The surface this binder covers on bacterial corrinoid adenosyltransferase is made of several helices, short stretches of strand and neighboring loops. It mixes leucines and aromatic rings with polar and charged side chains. The design is a 79-residue minibinder that meets this surface mainly through its third and fourth helices.

Target sequence: MRTFNKKGDQGETSLLYGGRVPKSSPRPQAYGVVDEAMSALGLARALATKPRVKEMALQVEKELSTLCAELATDGDHYAQLKAHDWIITEEMVNRLESWIDELEARTEMPKEFVLPGATVASGALDLARSIIRRAERQTVVLWRRKMIHNQHTLSYLNRAADLVFTMARYEESGH

Starting binder: RKVSARDFLREVKKKEKEMTPEERKKFEAVAKEFEAKIEDGEDGDEVVTDKLFSFFKIFKDNKPVSEVLIALFRAMISV

Folding the sequences together gives this model.
């Protein structure tokens, strides 16, 4: 597979089910940051030393690809995406919450401001958290413009940031 | 960066050795349908996207193949 085909050189891109839009428009802005968050989590996962952190990071990366697909699908094609069950669900959000509970039971969580960088891996996780929070802001833009209708995408990004914060604290802990 | 339908199918086929016998049987059925659509000129974004999700379903528990599918998905939306 070639790494390029030049179709994006005029500042436009295709949405998932087709249609050309400017790269600067709201959908590419949002799913581009979700894609960046996947990359940041991939780096953090490669650096992480605790197996549970690696497992959680991989699963969040996979679920962020589901979220990407939702943001990259216009309203005229959303039914097609939903028919494949390729959408963010409440159960996926609930699982993030249960994972936070799991890690907090094994980690003394800080009561005060945390400065990132205690370890290479926890620093990478804190960076990924910041990118997830930026993805959330861009997804809110789509929500407010009524370009998406699945509120679980917002809950997922908000909760994923909380999970990744907790993962970073667990990763840097003695246990 | 936009992935052609032929490039997409070629990249998935490269992972045939990673497929279980059951996965390969399902893959070959979907791939045959996809190839027929490509030959008929039905290789637009809707068809490629539909086949992507069909393959995700087949390979949901196959790490090497699902990683390729995620990479192809990311390529489809990055341009």
């Amino acid at each position: 597979m070639r790494t390029f085909n030049k179709k994006g050189d005029q500042g436009e891109t295709s949405l998932l089910y087709g249609g050309r839009v400017p790269k600067s428009s709201p959908r590419p802005q949002a799913y581009g940051v979700v894609d960046e968050a996947m990359s940041a989590l991939g780096l953090a996962r490669a650096l992480a030393t605790k197996p549970r952190v690696k497992e959680m990071a991989l699963q969040v990366e996979k679920e962020l690809s589901t979220l990407c697909a939702e943001l990259a699908t216009d309203g005229d094609h959303y039914a097609q995406l939903k028919a494949h069950d390729w959408i963010i669900t409440e159960e996926m959000v609930n699982r993030l919450e249960s994972w936070i509970d799991e890690l907090e039971a094994r980690t003394e969580m800080p009561k005060e401001f945390v400065l990132p960088g205690a370890t290479v891996a926890s620093g990478a996780l804190d960076l990924a958290r910041s990118i997830i929070r930026r993805a959330e802001r861009q997804t809110v833009v789509l929500w407010r413009r009524k370009m998406i209708h699945n509120q679980h995408t917002l809950s997922y990004l908000n909760r994923a940031a909380d999970l990744v914060f907790t993962m970073a604290r667990y990763e840097e802990s003695g246990h | 960066r936009k992935v052609s339908a032929r490039d997409f199918l070629r990249e998935v086929k490269k992972k045939e050795k990673e497929m279980t016998p059951e996965e390969r049987k399902k893959f070959e059925a979907v791939a045959k349908e996809f190839e027929a659509k490509i030959e008929d000129g039905e290789d637009g974004d809707e068809v490629v996207t539909d086949k992507l999700f069909s393959f995700f379903k087949i390979f949901k528990d196959n790490k090497p193949v699902s990683e390729v599918l995620i990479a192809l998905f990311r390529a489809m939306i990055s341009v």

All structures and binding outcomes here come from computation, not measurement. Each variant is built on the best design so far, called the incumbent, and compared with it. Substitutions are always in the binder.

Is predicted binding gained or reduced with E46I/F53Y? In helix 3, E46 rests against target Y17, while F53 sits among target L16, L81, H84 and W86.

Prediction: Greatly reduced, with no reliable bound arrangement. Tyrosine's hydroxyl may be hard to accommodate in this largely nonpolar pocket, though E46I could also be responsible.

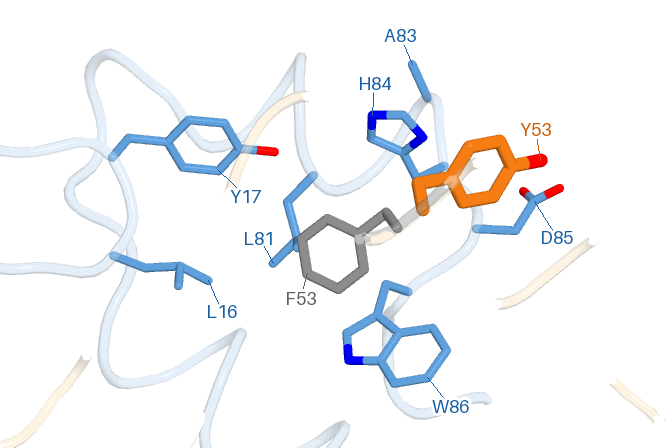
F53Y laid onto the earlier design's pose near target L16, L81, H84 and W86, with the old side chain gray, the new one orange and target residues blue. Each close-up shows one of several predicted models, with close polar atoms joined by dashes; some don't hold up in repeat predictions, and the text doesn't count them.

How does E46Y/R74H fare against the incumbent? E46 touches target Y17, and R74, in helix 4, makes a salt bridge to target D35 and a hydrogen bond to target S39.

Prediction: It fares worse. Y46 contacts target Y17, H77 and Q80, hydrogen bonding to the last. H74 hydrogen bonds to target D35, but the salt bridge and the S39 bond are gone. Losing arginine's reach and charge plausibly outweighs the added contacts.

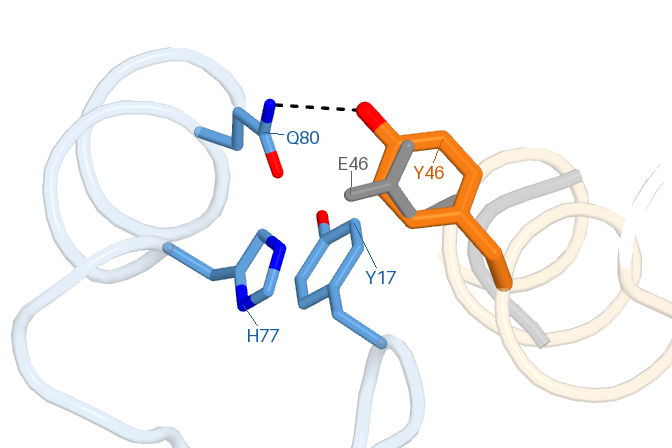
E46Y beside target Y17, H77 and Q80.

Is D45A/I77L expected to increase affinity? D45, in helix 3, lies against target G18, and I77, in helix 4, against target L16 and Y31.

Prediction: No; essentially no change is expected, so the starting design stays. A45 now meets target Y17, while L77 keeps isoleucine's partners and adds target A72. The pair seems tolerated, but new contacts need not mean improvement.

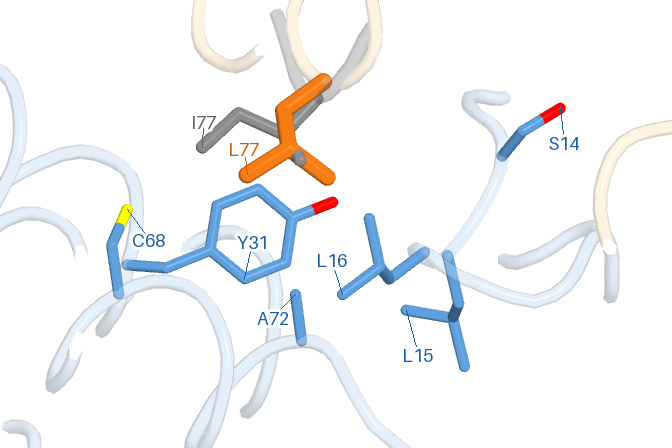
I77L near target L16, Y31, C68 and A72.

Does modelled binding rise or fall with K2T/T49V/D50Y? Loop residue K2 grazes target N5. In helix 3, T49 contacts target L16 and Y17 and hydrogen bonds to the L16 backbone, while D50 hydrogen bonds to target H84.

Prediction: It falls sharply, and the binder cannot be placed with confidence. Valine has threonine's shape without its hydroxyl, and tyrosine is much bulkier than aspartate, so disrupted hydrogen bonding is a reasonable suspect.

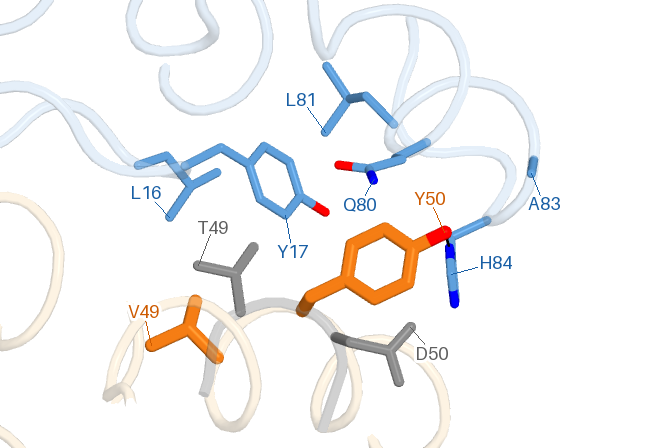
D50Y and T49V near target L16, Y17 and H84.

How does R74K/M76D compare with the incumbent? R74 engages target D35 and S39, while its helix 4 neighbor M76 only brushes target S14 and L16.

Prediction: It fares far worse, yielding no dependable complex. Lysine keeps the charge but lacks arginine's broad hydrogen-bonding group, and aspartate may put a charge beside nonpolar target L16. Either could hurt.

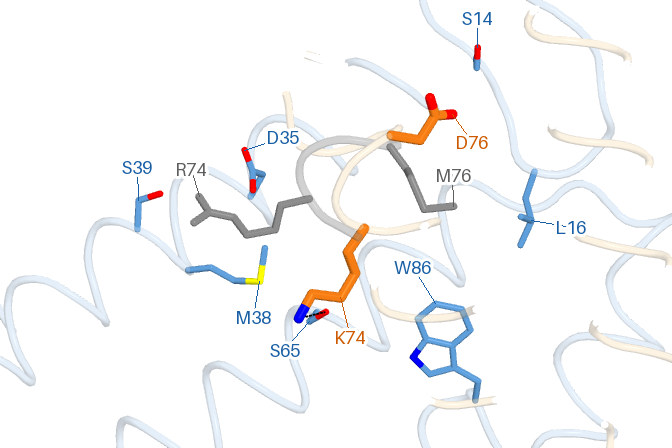
R74K and M76D with target S14, L16, D35 and S39.

Should R1Q/E46F/F53I raise predicted affinity? R1, in the opening loop, skims target N5; E46 touches target Y17; and F53 occupies the target's L16, L81, H84 and W86 pocket.

Prediction: No; a large decrease is expected, and the binding mode is uncertain. Branched isoleucine may fit poorly where a flat ring sat, although the other substitutions cloud that reading.

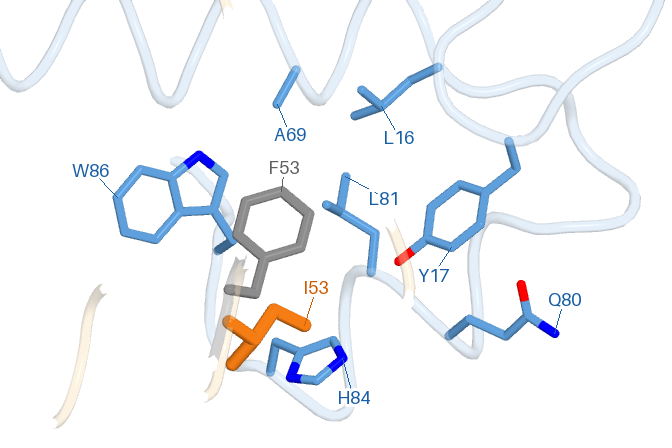
F53I laid onto the earlier design's pose, near target L16, L81, H84 and W86.

Is computed binding gained or reduced with V3I/F53H? Loop residue V3 contacts target M1, and F53 fills the pocket beside target W86.

Prediction: Greatly reduced, without a trustworthy placement. Histidine keeps a ring but is smaller and more polar than phenylalanine, which probably matters more than the conservative V3I.

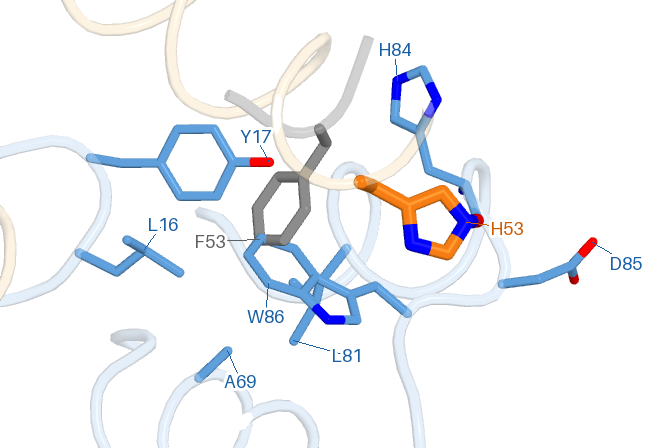
F53H among target L16, L81, H84 and W86.

How does K2E/F53H/F73V fare? K2 lightly touches target N5, F53 sits in its pocket, and F73, in helix 4, spans target L16, S65, C68 and A69.

Prediction: Far worse than the incumbent, with no convincing bound structure. Every variant replacing F53 has fallen heavily, suggesting that the pocket prefers phenylalanine, though none changes it alone.

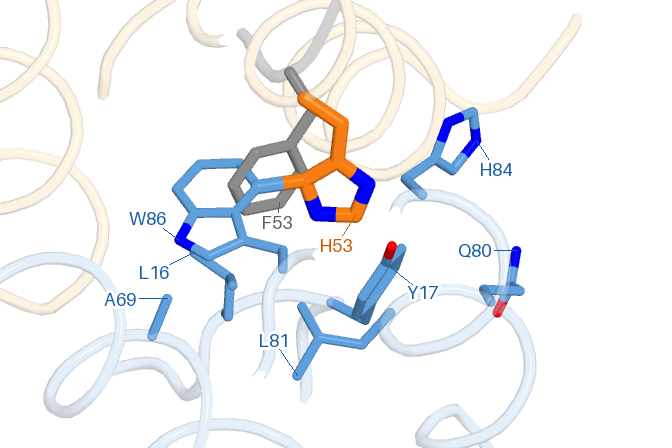
F53H with target L16, A69, L81, H84 and W86.

Is R1M/D45A/S66E expected to strengthen binding? R1 grazes target N5, D45 lies against target G18, and S66, in helix 4, has no consistent partner.

Prediction: Yes, an increase is expected, and this becomes the incumbent. Binder M1 still only grazes target N5, A45 meets target Y17, and E66 forms a salt bridge with target K62. The new charge pair is the likeliest contributor, since D45A has already appeared in a neutral variant.

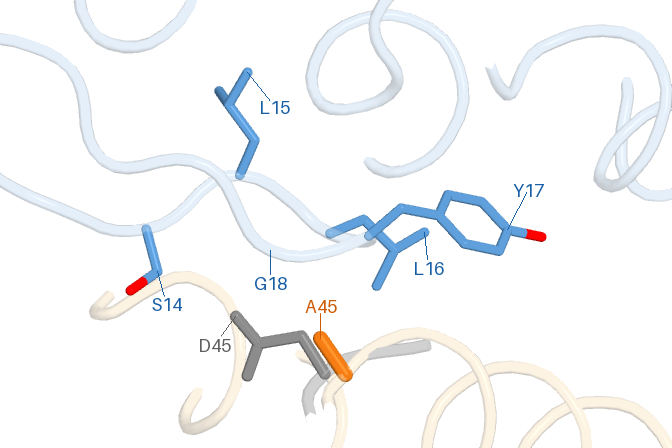
D45A beside target L16, Y17 and G18.

Is predicted binding gained or reduced with M76S/I77W? M76 brushes target S14 and L16. I77 nestles against target L16 and Y31 and has a backbone hydrogen bond to target T13.

Prediction: Greatly reduced, leaving no reliable complex to inspect. Tryptophan may be too large for this niche. Losing M76 could also matter, as both variants replacing it do badly.

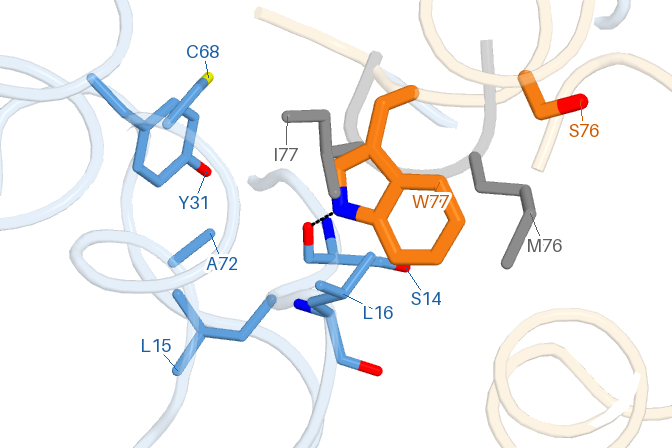
I77W and M76S near target S14, L16, Y31 and A72.

How does T49S/F56A compare with the incumbent? T49 hydrogen bonds to the target's L16 backbone, and F56, further along helix 3, leans on target W86.

Prediction: It fares worse. S49 still touches target L16 and Y17 but bonds to the Y17 backbone instead, and A56 still reaches target W86. The smaller side chains probably bury less surface against the same partners.

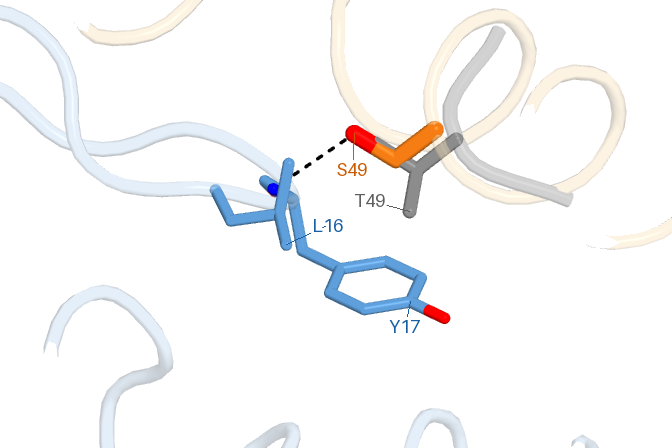
T49S beside target L16 and Y17.

Is K2N/F73L expected to increase affinity? K2 makes glancing contact with target N5, while F73 covers target L16, S65, C68 and A69.

Prediction: Yes, an increase is expected, and both substitutions carry forward. N2 gains a backbone hydrogen bond to target N5. L73 keeps only target S65 and A69, but binder I70 now reaches S65 and binder I77 reaches target C68, while R74 loses its bond to target S39. Leucine may let its neighbors settle closer, though N2 could equally supply the gain.

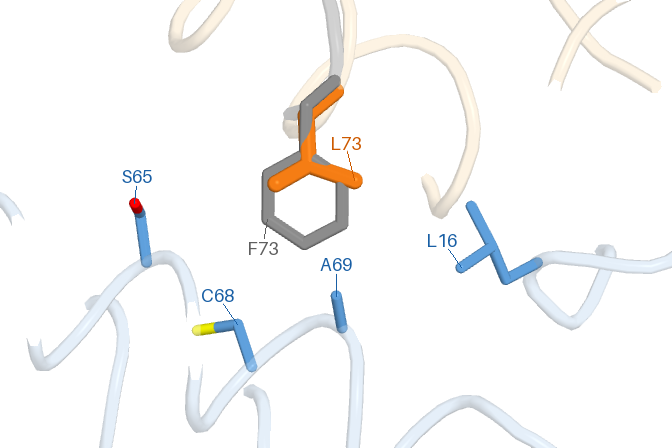
F73L with target L16, S65, C68 and A69.

Does modelled binding rise or fall with V48I/E66L/I77L? V48, in helix 3, has no regular target contact, and E66 pairs with target K62. I77 touches target L16, Y31, C68 and A72 and has its backbone bond to target T13.

Prediction: It falls sharply. I48 remains out of contact, L66 scarcely reaches target K62, and L77 loses target C68 and the T13 bond. Removing the salt bridge is a likely cost, and I48 might disturb the binder's own packing.

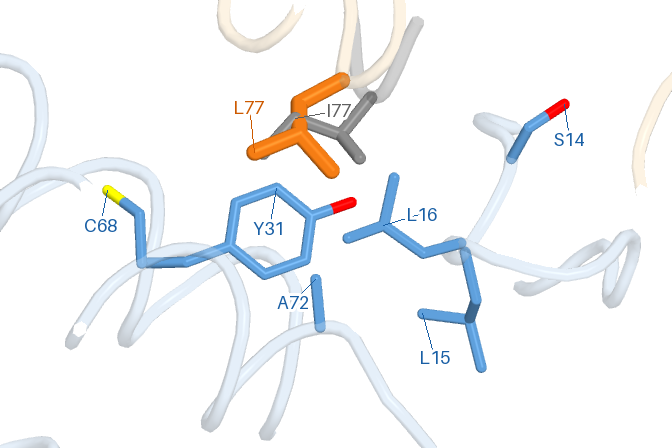
I77L among target L16, Y31, C68 and A72.

How does E66L/A75K/I77L fare? E66 holds the salt bridge to target K62, A75 in helix 4 has no lasting partner, and I77 occupies the niche by target Y31.

Prediction: Worse than the incumbent. K75 contacts target M1 and hydrogen bonds to the target's T3 backbone, and L77 keeps the niche contacts without the T13 bond. L66 again gives up the salt bridge, a loss that these additions may not offset.

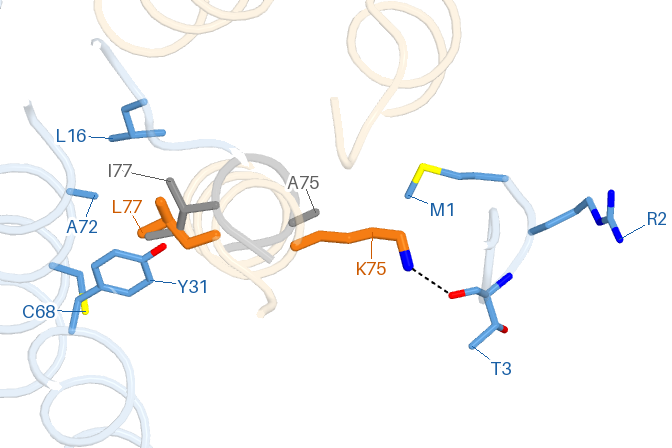
I77L and A75K near target M1, T3, L16 and Y31.

Should D50E/K63E/I77L raise predicted affinity? D50 hydrogen bonds to target H84, K63 in helix 4 sits near the similarly charged target R45, and I77 rests by target L16 and Y31.

Prediction: Yes, an increase is expected, making this the incumbent. The longer E50 hydrogen bonds to target Y17 as well as H84, E63 brushes target L58 and K62, and R74 regains target S39. L77 keeps the niche contacts but not the T13 bond. Extra reach and relief of charge repulsion are plausible reasons; I77L has accompanied neutral, worse and better outcomes.

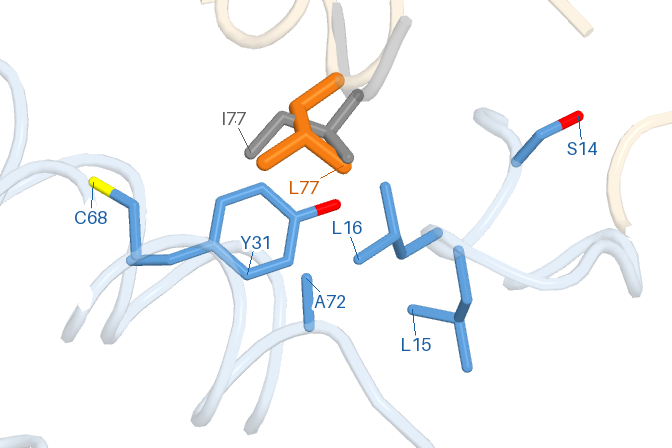
I77L beside target L16, Y31, C68 and A72.

Is computed binding gained or reduced with T49S/F56A on this incumbent? T49 still bonds to the target's L16 backbone, and F56 lies against target W86.

Prediction: Reduced. S49 again switches to the target's Y17 backbone and A56 stays by target W86, while binder M1 loses backbone bonds to target K7 and S14. The repeat suggests that bulk matters at one or both substituted positions.

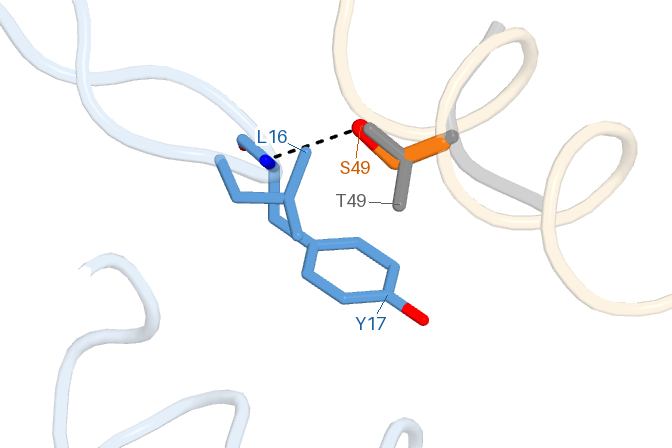
T49S next to target L16 and Y17.

How does E67L/S78G compare with the incumbent? E67, in helix 4, makes no persistent contact, and loop residue S78 hydrogen bonds to target T13.

Prediction: It fares better and takes over. L67 skims target L58 and K62, G78 gives up the T13 bond, and binder E63 and E66 now press against K62. Removing a charge from this acidic stretch may help its neighbors settle, but the direct contacts explain little.

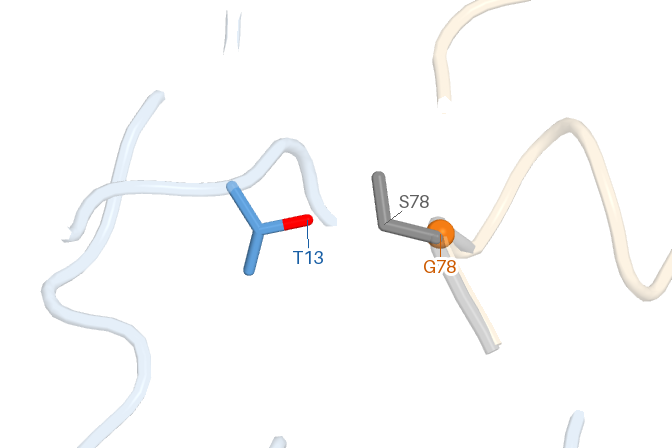
S78G beside target T13.

Is M1L/G78T expected to increase affinity? In the terminal loops, binder M1 lightly touches target F4 and N5, and G78 has no stable partner.

Prediction: No; a large decrease is expected. The binder shifts, L1 has no steady contact, T78 only grazes target T13, and A45 loses target Y17. The ends may influence how the binder seats, though such faint contacts do not explain the size of the drop.

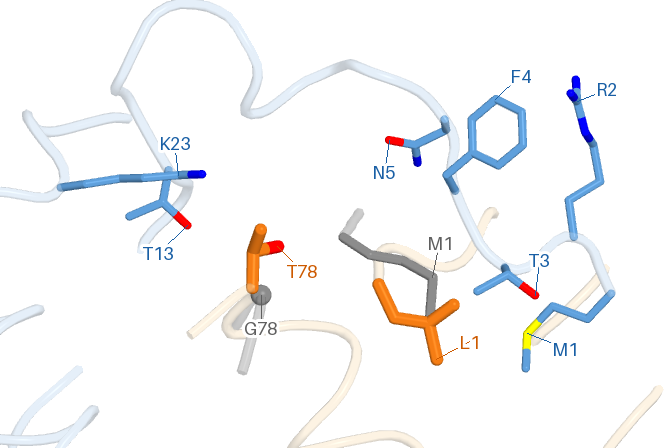
M1L and G78T near target F4, N5 and T13.

The best design is the E67L/S78G variant, which carries R1M/K2N/D45A/D50E/K63E/S66E/E67L/F73L/I77L/S78G relative to the start. It is predicted to bind far better than the starting design, with a confidently modelled interface.

Final binder: MNVSARDFLREVKKKEKEMTPEERKKFEAVAKEFEAKIEDGEDGAEVVTEKLFSFFKIFKDNEPVELVLIALLRAMLGV

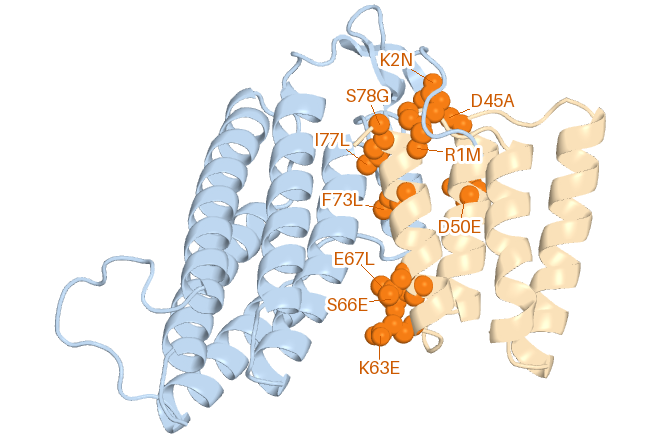
The whole final complex, with the target pale blue, the binder pale orange and side chains that differ from the start as orange spheres.

On binder helix 3, the predictions favor phenylalanine at 53 in the target's L16, L81, H84 and W86 pocket, supported by threonine at 49 against the L16 backbone and a large ring at 56 against W86. Glutamate at 50 reaches both target Y17 and H84. On helix 4, they favor glutamates at 63 and 66 for salt bridges to target K62, arginine at 74 for target D35 and S39, and medium-sized aliphatic side chains at 70, 73 and 77.

The predictions disfavor variants that replace F53 or R74, shrink 49 and 56 together, put leucine at 66, or combine a polar residue at 76 with tryptophan at 77. Even the loosely attached ends deserve care. Because substitutions always come in groups here, each single-position preference remains an inference.